# Mutating a nanobody against a glycosyl transferase domain

A glutamate sits on a helix of the target, a glycosyl transferase family 28 C-terminal domain-containing protein from Alphaproteobacteria. Its negative charge lies close to a stretch of nonpolar side chains and a strand with backbone available for hydrogen bonding. The binder facing this site is a 122-residue nanobody.

Target sequence: MILLTIGTMLPFDRLVRVVDRWAGVHREEEVIAQIGDRGVYEPKHMQWMRFVPPDEFAAMVDRSRLLIAHAGTGSFLLAAERARPIVLFPRLAWLGEHTSDHQLQTARWLQHKRGVHIAMTEEELPSAIAAALAQPEVVVEPIPPYAPSPFLSRLRDALLN

Starting nanobody: DVQLVESGGGSVQAGGSLRLSCAASGRTSSINRLAWFRQAPGKEREFVVAIFRRSGFTSYADSVKGRFTISVDNAKDTVYLQMNSLKPEDTAVYYCAANFQGRSLTEEGYYWGLGTQVTVSS

Computed backbone of the complex, before any changes:
Amino acid sequence: MILLTIGTMLPFDRLVRVVDRWAGVHREEEVIAQIGDRGVYEPKHMQWMRFVPPDEFAAMVDRSRLLIAHAGTGSFLLAAERARPIVLFPRLAWLGEHTSDHQLQTARWLQHKRGVHIAMTEEELPSAIAAALAQPEVVVEPIPPYAPSPFLSRLRDALLN
Amino acid sequence: DVQLVESGGGSVQAGGSLRLSCAASGRTSSINRLAWFRQAPGKEREFVVAIFRRSGFTSYADSVKGRFTISVDNAKDTVYLQMNSLKPEDTAVYYCAANFQGRSLTEEGYYWGLGTQVTVSS
């Protein structure tokens, strides 16, 4: 099972639609999605909910083989905590998806992390998913309990913005 | 729209087993996900286990992994909870719950059963 989340605050129909099209072509893969309350696209080829409480979501993550998420630092932290591979797809300010391009910056910062796969465009998403599924043992590493101050500062800035 | 009736609750000694059933009626073809929740006295209702009825994909709370098993009979619109190696901490009212696709998994997004009491004595 592949788990898609876009968080709960902002719509992300562009990502939901692309993953839904991918699921329609790859019927051997089960996709389950949390798509929030504010989007208008309704998936046709995957199971979906608007909101999943944290305890139920964690239980689903533990049964997933791949996370697909918006490029928020919370998504990366979840993958690190649960030892899962992740595909990150950034929101774009010029499409009205975010107030700034901070998710692009987050994606570029994380692009070389073990178990992280970046799709910067819709056209890149199928290749990023395929790369992640080809290496299921390559997961995001746990964040050290004594992470360096510059690292913690970048996480704080990404969460606040 | 959907009615859920639990059965199979009762009293058992620690280490024992019980099997709960939940029969769904009404608009059952719209049910996408079935779950069990529980509420101990003085506590909030907590998630136990869920199943996506068509795929059979299951998820379990950590406290019940390896002891509890959810299953569904789609022909009967009935979900089951097999509870093994029961502990006094499992004492609660167990609620069956159902979602339609596209709902939030909040209390308002579920259809709820009336609950069945499970009591595990030392």

All structures and binding outcomes here come from computation, and none from experiment. Residues are numbered sequentially along each chain, not by an antibody scheme. Each step mutates the template, meaning the best design so far.

## Tyr110Glu

Is the Tyr110Glu variant predicted to bind worse than the starting nanobody? Yes, far worse. In the template, Tyr110 of the binder's CDR3 loop hydrogen bonds to target Glu56, while the variant has no reliable pose. Putting a carboxylate there probably trades that bond for repulsion between like charges. The template keeps Tyr110.

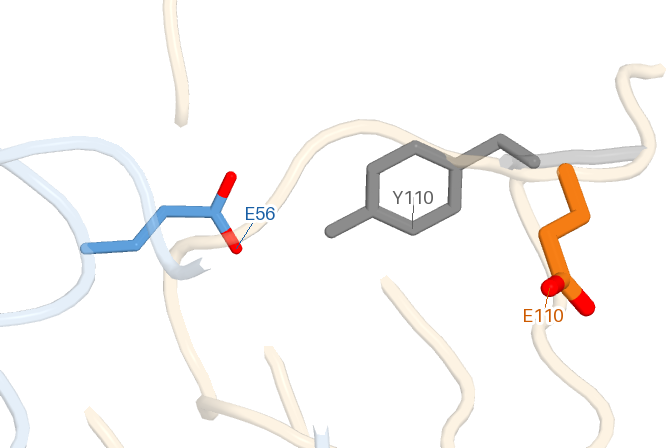
Tyr110Glu is overlaid on the template's pose beside target Glu56, with the old side chain gray, the new one orange and the target blue. The close-ups each come from a single predicted structure, whose polar contacts are dashed; some don't hold up in repeat predictions, and the text doesn't count them.

## Ser55Gly

In which direction, if any, does Ser55Gly move predicted binding? There is no real change. Ser55 in CDR2 hydrogen bonds to target Glu30, which glycine only grazes. Meanwhile, the backbone of binder Arg54 gains a hydrogen bond to target Gln47, which may offset the loss. With no clear gain, Ser55 stays.

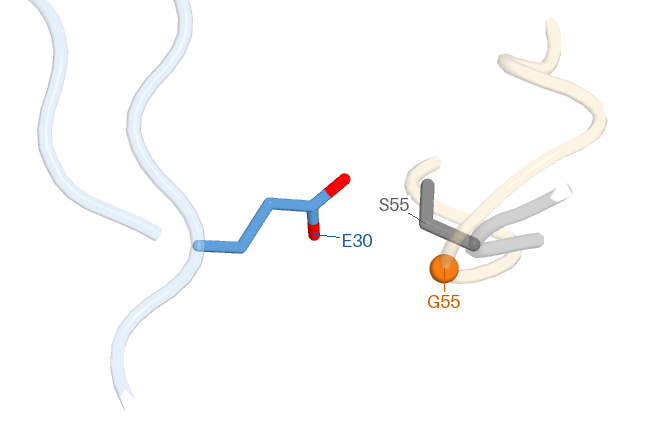
Ser55Gly is shown with target Glu30.

## Ser59Leu + Leu105Tyr

Would Ser59Leu + Leu105Tyr be expected to make binding worse or better? Much worse. Ser59 in CDR2 rests against target Ala59 and Met60. Leu105 in CDR3 lies against target Met49 and Val52 and shares a backbone hydrogen bond with Phe51. The variant cannot be placed with confidence. Both new side chains are larger, so crowding is plausible, but either could be responsible. Neither is kept.

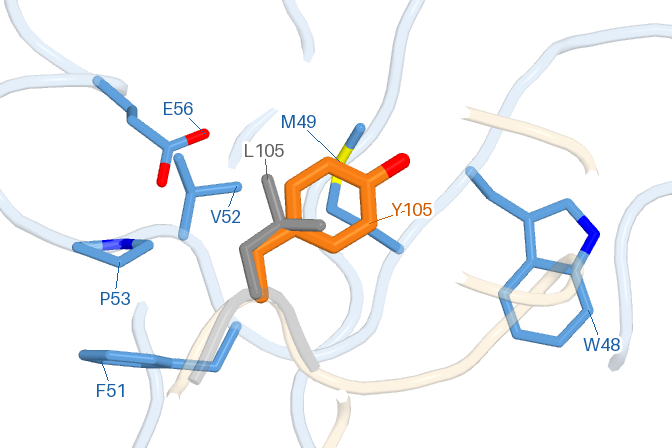
Leu105Tyr is shown among target Trp48, Met49, Phe51, Val52, Pro53 and Glu56.

## Arg33Tyr + Arg54Lys

Is predicted binding lost with Arg33Tyr + Arg54Lys? No, it improves. Arg33 in CDR1 forms a salt bridge with target Glu56. Tyrosine replaces that with a hydrogen bond and also settles against target Met60, apparently suiting both the polar and nonpolar sides of this spot. In CDR2, Arg54 has no lasting contact, and Lys54 only brushes target Gln47. This step cannot divide the credit between the mutations, and both enter the template.

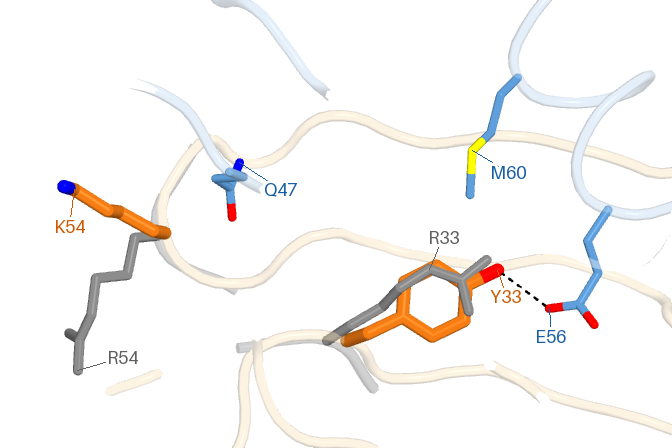
Arg33Tyr + Arg54Lys is shown with target Gln47, Glu56 and Met60.

## Tyr33Thr + Gly102Pro

Does the Tyr33Thr + Gly102Pro variant bind worse than the new template in the model? Yes, by a wide margin, and it finds no dependable pose. Threonine may be too short to reach target Glu56 and Met60 as Tyr33 does. Gly102 in CDR3 makes a backbone hydrogen bond with target Trp48, and proline, which is rigid and lacks an amide hydrogen, could disrupt that pairing. Either might account for the result, and both are dropped.

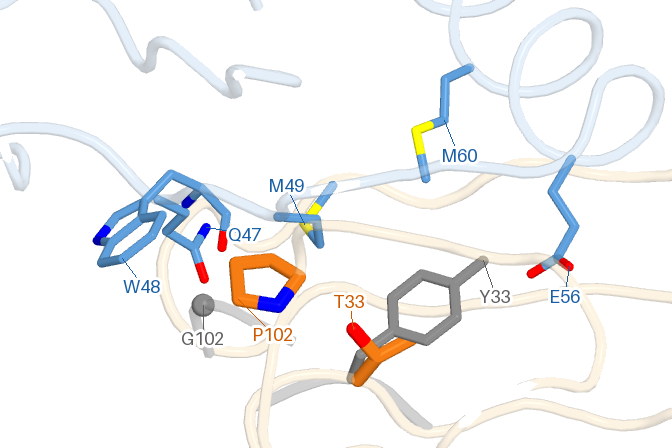
Tyr33Thr + Gly102Pro is overlaid on the template's pose near target Gln47, Trp48, Met49, Glu56 and Met60.

## Phe100Arg

Which way, if at all, does Phe100Arg shift computed binding? Sharply downward. Phe100 in CDR3 has no consistent contact with the target, yet the arginine variant lacks a credible pose. The contacts do not explain this, though the ring may support the shape of the loop. Phe100 remains.

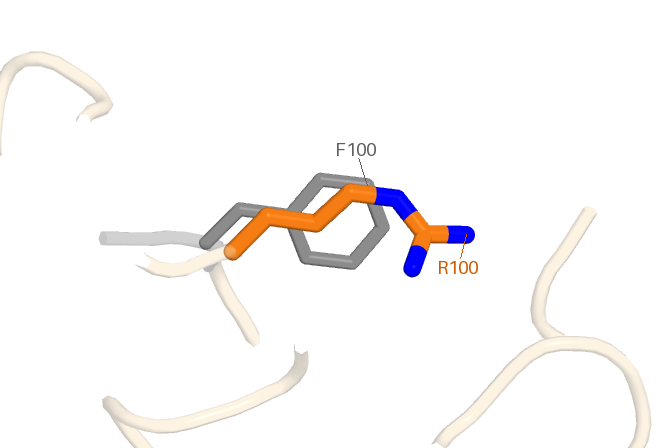
Phe100Arg is shown with no target residue near enough to draw.

## Arg103Tyr

Hypothetically, would Arg103Tyr weaken or strengthen predicted binding? It would weaken it greatly, leaving no trustworthy pose. Arg103 in CDR3 meets target Arg50 through a hydrogen bond between their backbones. Tyrosine could in principle make the same bond, so this contact does not reveal why the side chain matters. The template retains Arg103.

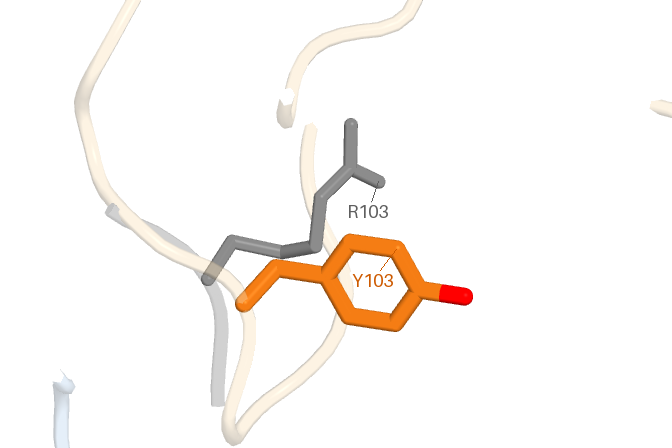
Arg103Tyr is shown with no target residue within drawing range.

## Phe52Val

Does Phe52Val cost the nanobody any predicted binding? Yes, a great deal. The ring of Phe52 in CDR2 nestles against target Ile32, Gln47, Met49 and Met60, a largely nonpolar patch, whereas the variant has no convincing placement. Valine is also hydrophobic but probably too small to cover that surface. Phe52 stays.

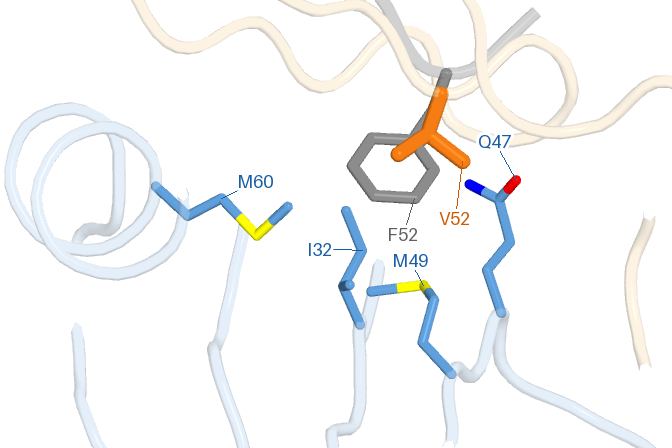
Phe52Val is overlaid on the template's pose among target Ile32, Gln47, Met49 and Met60.

## Tyr33Asn + Arg103Tyr

Is the Tyr33Asn + Arg103Tyr variant expected to bind worse than the template? Yes, far worse, with no reliable pose. Asparagine lacks the reach and ring that Tyr33 offers target Glu56 and Met60. However, replacing Arg103, the backbone partner of target Arg50, with tyrosine causes a large drop by itself, so the effect of Asn33 is unknown. The template is unchanged.

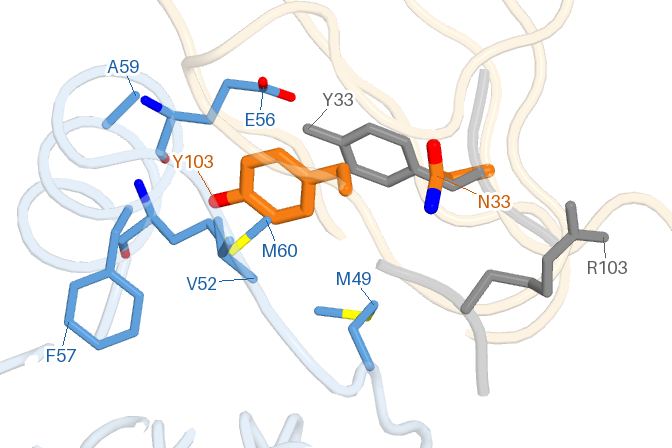
Tyr33Asn + Arg103Tyr is overlaid on the template's pose near target Met49, Val52, Glu56, Phe57, Ala59 and Met60.

## Gly102Ile + Arg103Asp

What is the direction of any change in modelled binding with Gly102Ile + Arg103Asp? Steeply downward. These neighboring CDR3 residues pair their backbones with target Trp48 and Arg50, and the variant cannot be docked with confidence. A branched isoleucine may crowd the pairing, while aspartate reverses the charge at position 103. Their effects cannot be separated, and neither goes forward.

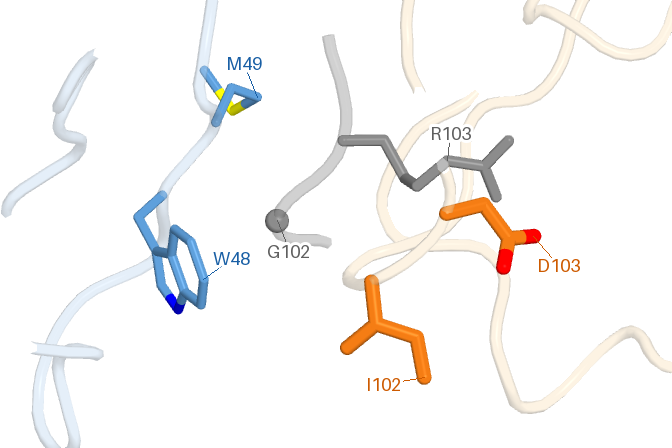
Gly102Ile + Arg103Asp is overlaid on the template's pose beside target Trp48 and Met49.

## Gly109Ser

Would Gly109Ser make predicted binding worse or better? Better. Neither glycine nor serine at this CDR3 position keeps a contact with the target, so the contacts leave the gain unexplained. Serine allows less backbone freedom and might steady the loop next to binder Tyr110. Ser109 joins Tyr33 and Lys54 in the template.

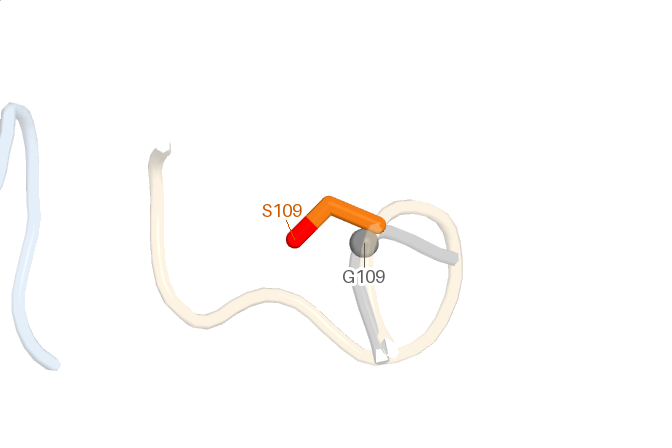
Gly109Ser is shown with no target residue close enough to appear.

## Ser55Thr + Arg103Tyr

Is binding lost in the model with Ser55Thr + Arg103Tyr? Yes, it declines severely, and no dependable pose emerges. In this template, Ser55 hydrogen bonds to target Glu30 and Gln47, while Arg103 still pairs with the backbone of target Arg50. Threonine retains a hydroxyl, but Arg103Tyr alone is enough for such a drop in the previous template, so Thr55 cannot be judged. Both are set aside.

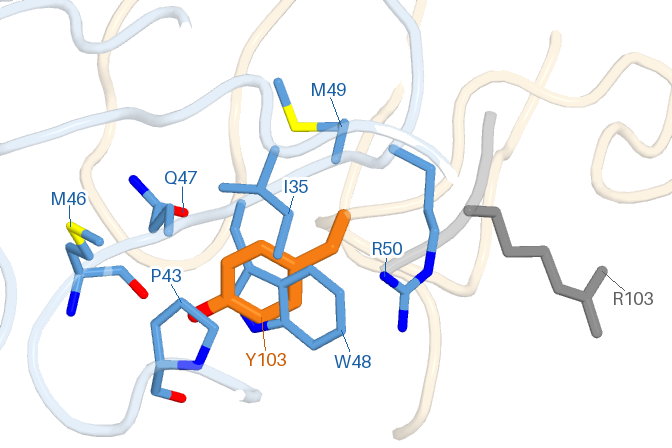
Arg103Tyr is overlaid on the template's pose near target Ile35, Pro43, Met46, Gln47, Trp48, Met49 and Arg50.

## Tyr33Arg

Is the Tyr33Arg variant predicted to be a worse binder than the template? Yes, it is worse. Arginine restores the salt bridge with target Glu56 but gives up tyrosine's contact with Met60. Because Lys54 and Ser109 are held constant, this step isolates position 33. It suggests that a hydrogen bond combined with nonpolar contact is worth more here than a charge pair. Tyr33 is retained.

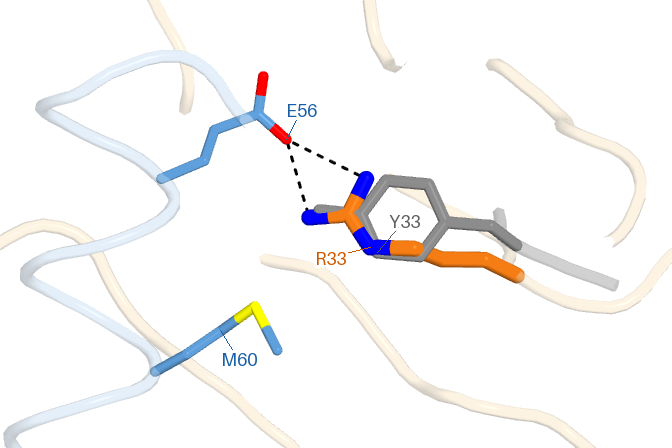
Tyr33Arg is shown with target Glu56 and Met60.

## Tyr110Phe

Which way, if either, does predicted binding go with Tyr110Phe? Far downward, with no credible pose. Phenylalanine keeps the ring of Tyr110 but lacks the hydroxyl that can donate a hydrogen bond to target Glu56. Together with Tyr110Glu, this implies that neither a bare ring nor an acidic group can stand in for that donor. Tyr110 remains.

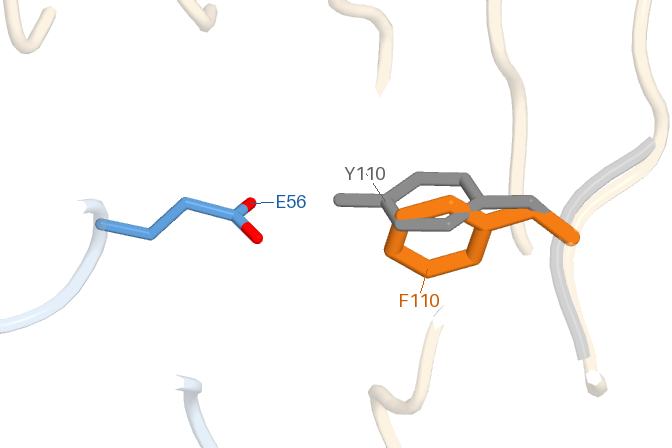
Tyr110Phe is overlaid on the template's pose beside target Glu56.

## Ser30Asp + Thr106Ser

Would Ser30Asp + Thr106Ser be expected to help or hurt binding? It would hurt. Position 30 in CDR1 has no persistent target contact as either serine or aspartate. Thr106 in CDR3 leans on target Phe51, and serine, a methyl group smaller, loses that contact. This is a plausible cause, although the added charge of Asp30 may also contribute. Neither mutation is adopted.

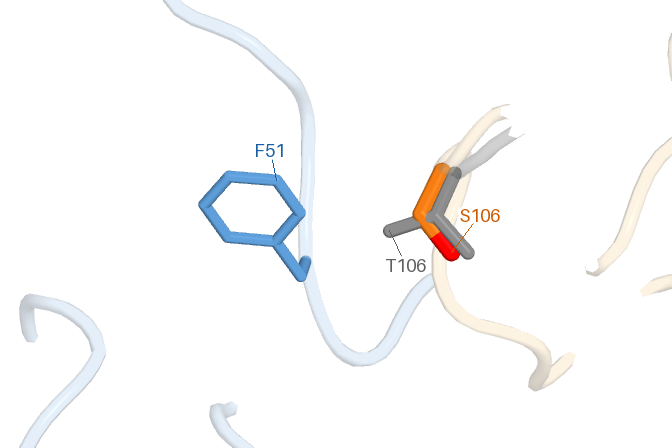
Thr106Ser is shown with target Phe51.

## The resulting nanobody

The best design overall carries Arg33Tyr + Arg54Lys + Gly109Ser. It is predicted to bind far better than the starting nanobody, and its modelled interface is moderately confident.

Final nanobody: DVQLVESGGGSVQAGGSLRLSCAASGRTSSINYLAWFRQAPGKEREFVVAIFRKSGFTSYADSVKGRFTISVDNAKDTVYLQMNSLKPEDTAVYYCAANFQGRSLTEESYYWGLGTQVTVSS

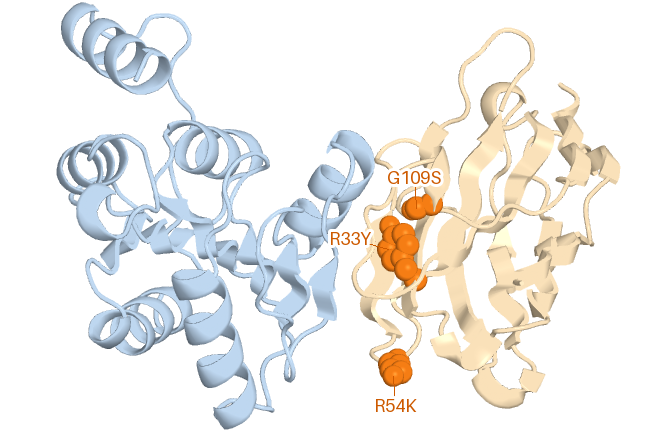
The whole final complex is shown with the target pale blue, the binder pale orange and the side chains that differ from the start as orange spheres.

## What this target wants from a binder

Around target Glu56, the predictions favor tyrosines at binder positions 33 and 110. Both hydrogen bond to the glutamate, and Tyr33 also covers target Met60. Beside them, the patch formed by target Ile32, Gln47, Met49 and Met60 appears to need a large nonpolar side chain such as Phe52. Binder Phe47, Phe57 and Thr58 add contacts, but no step tests them.

The predictions also favor preserving CDR3, where Gly102, Arg103 and Leu105 pair with the backbone of target Trp48, Arg50 and Phe51, and Thr106 rests on Phe51. Phe100 and Ser109 are preferred even without lasting target contacts, while position 55 tolerates serine or glycine.

The single mutations to avoid, by these predictions, are glutamate or phenylalanine at 110, valine at 52, arginine at 33 or 100, and tyrosine at 103. Enlarging residues 59, 102 or 105 and trimming 33 or 106 also look risky, though that evidence comes only from paired mutations.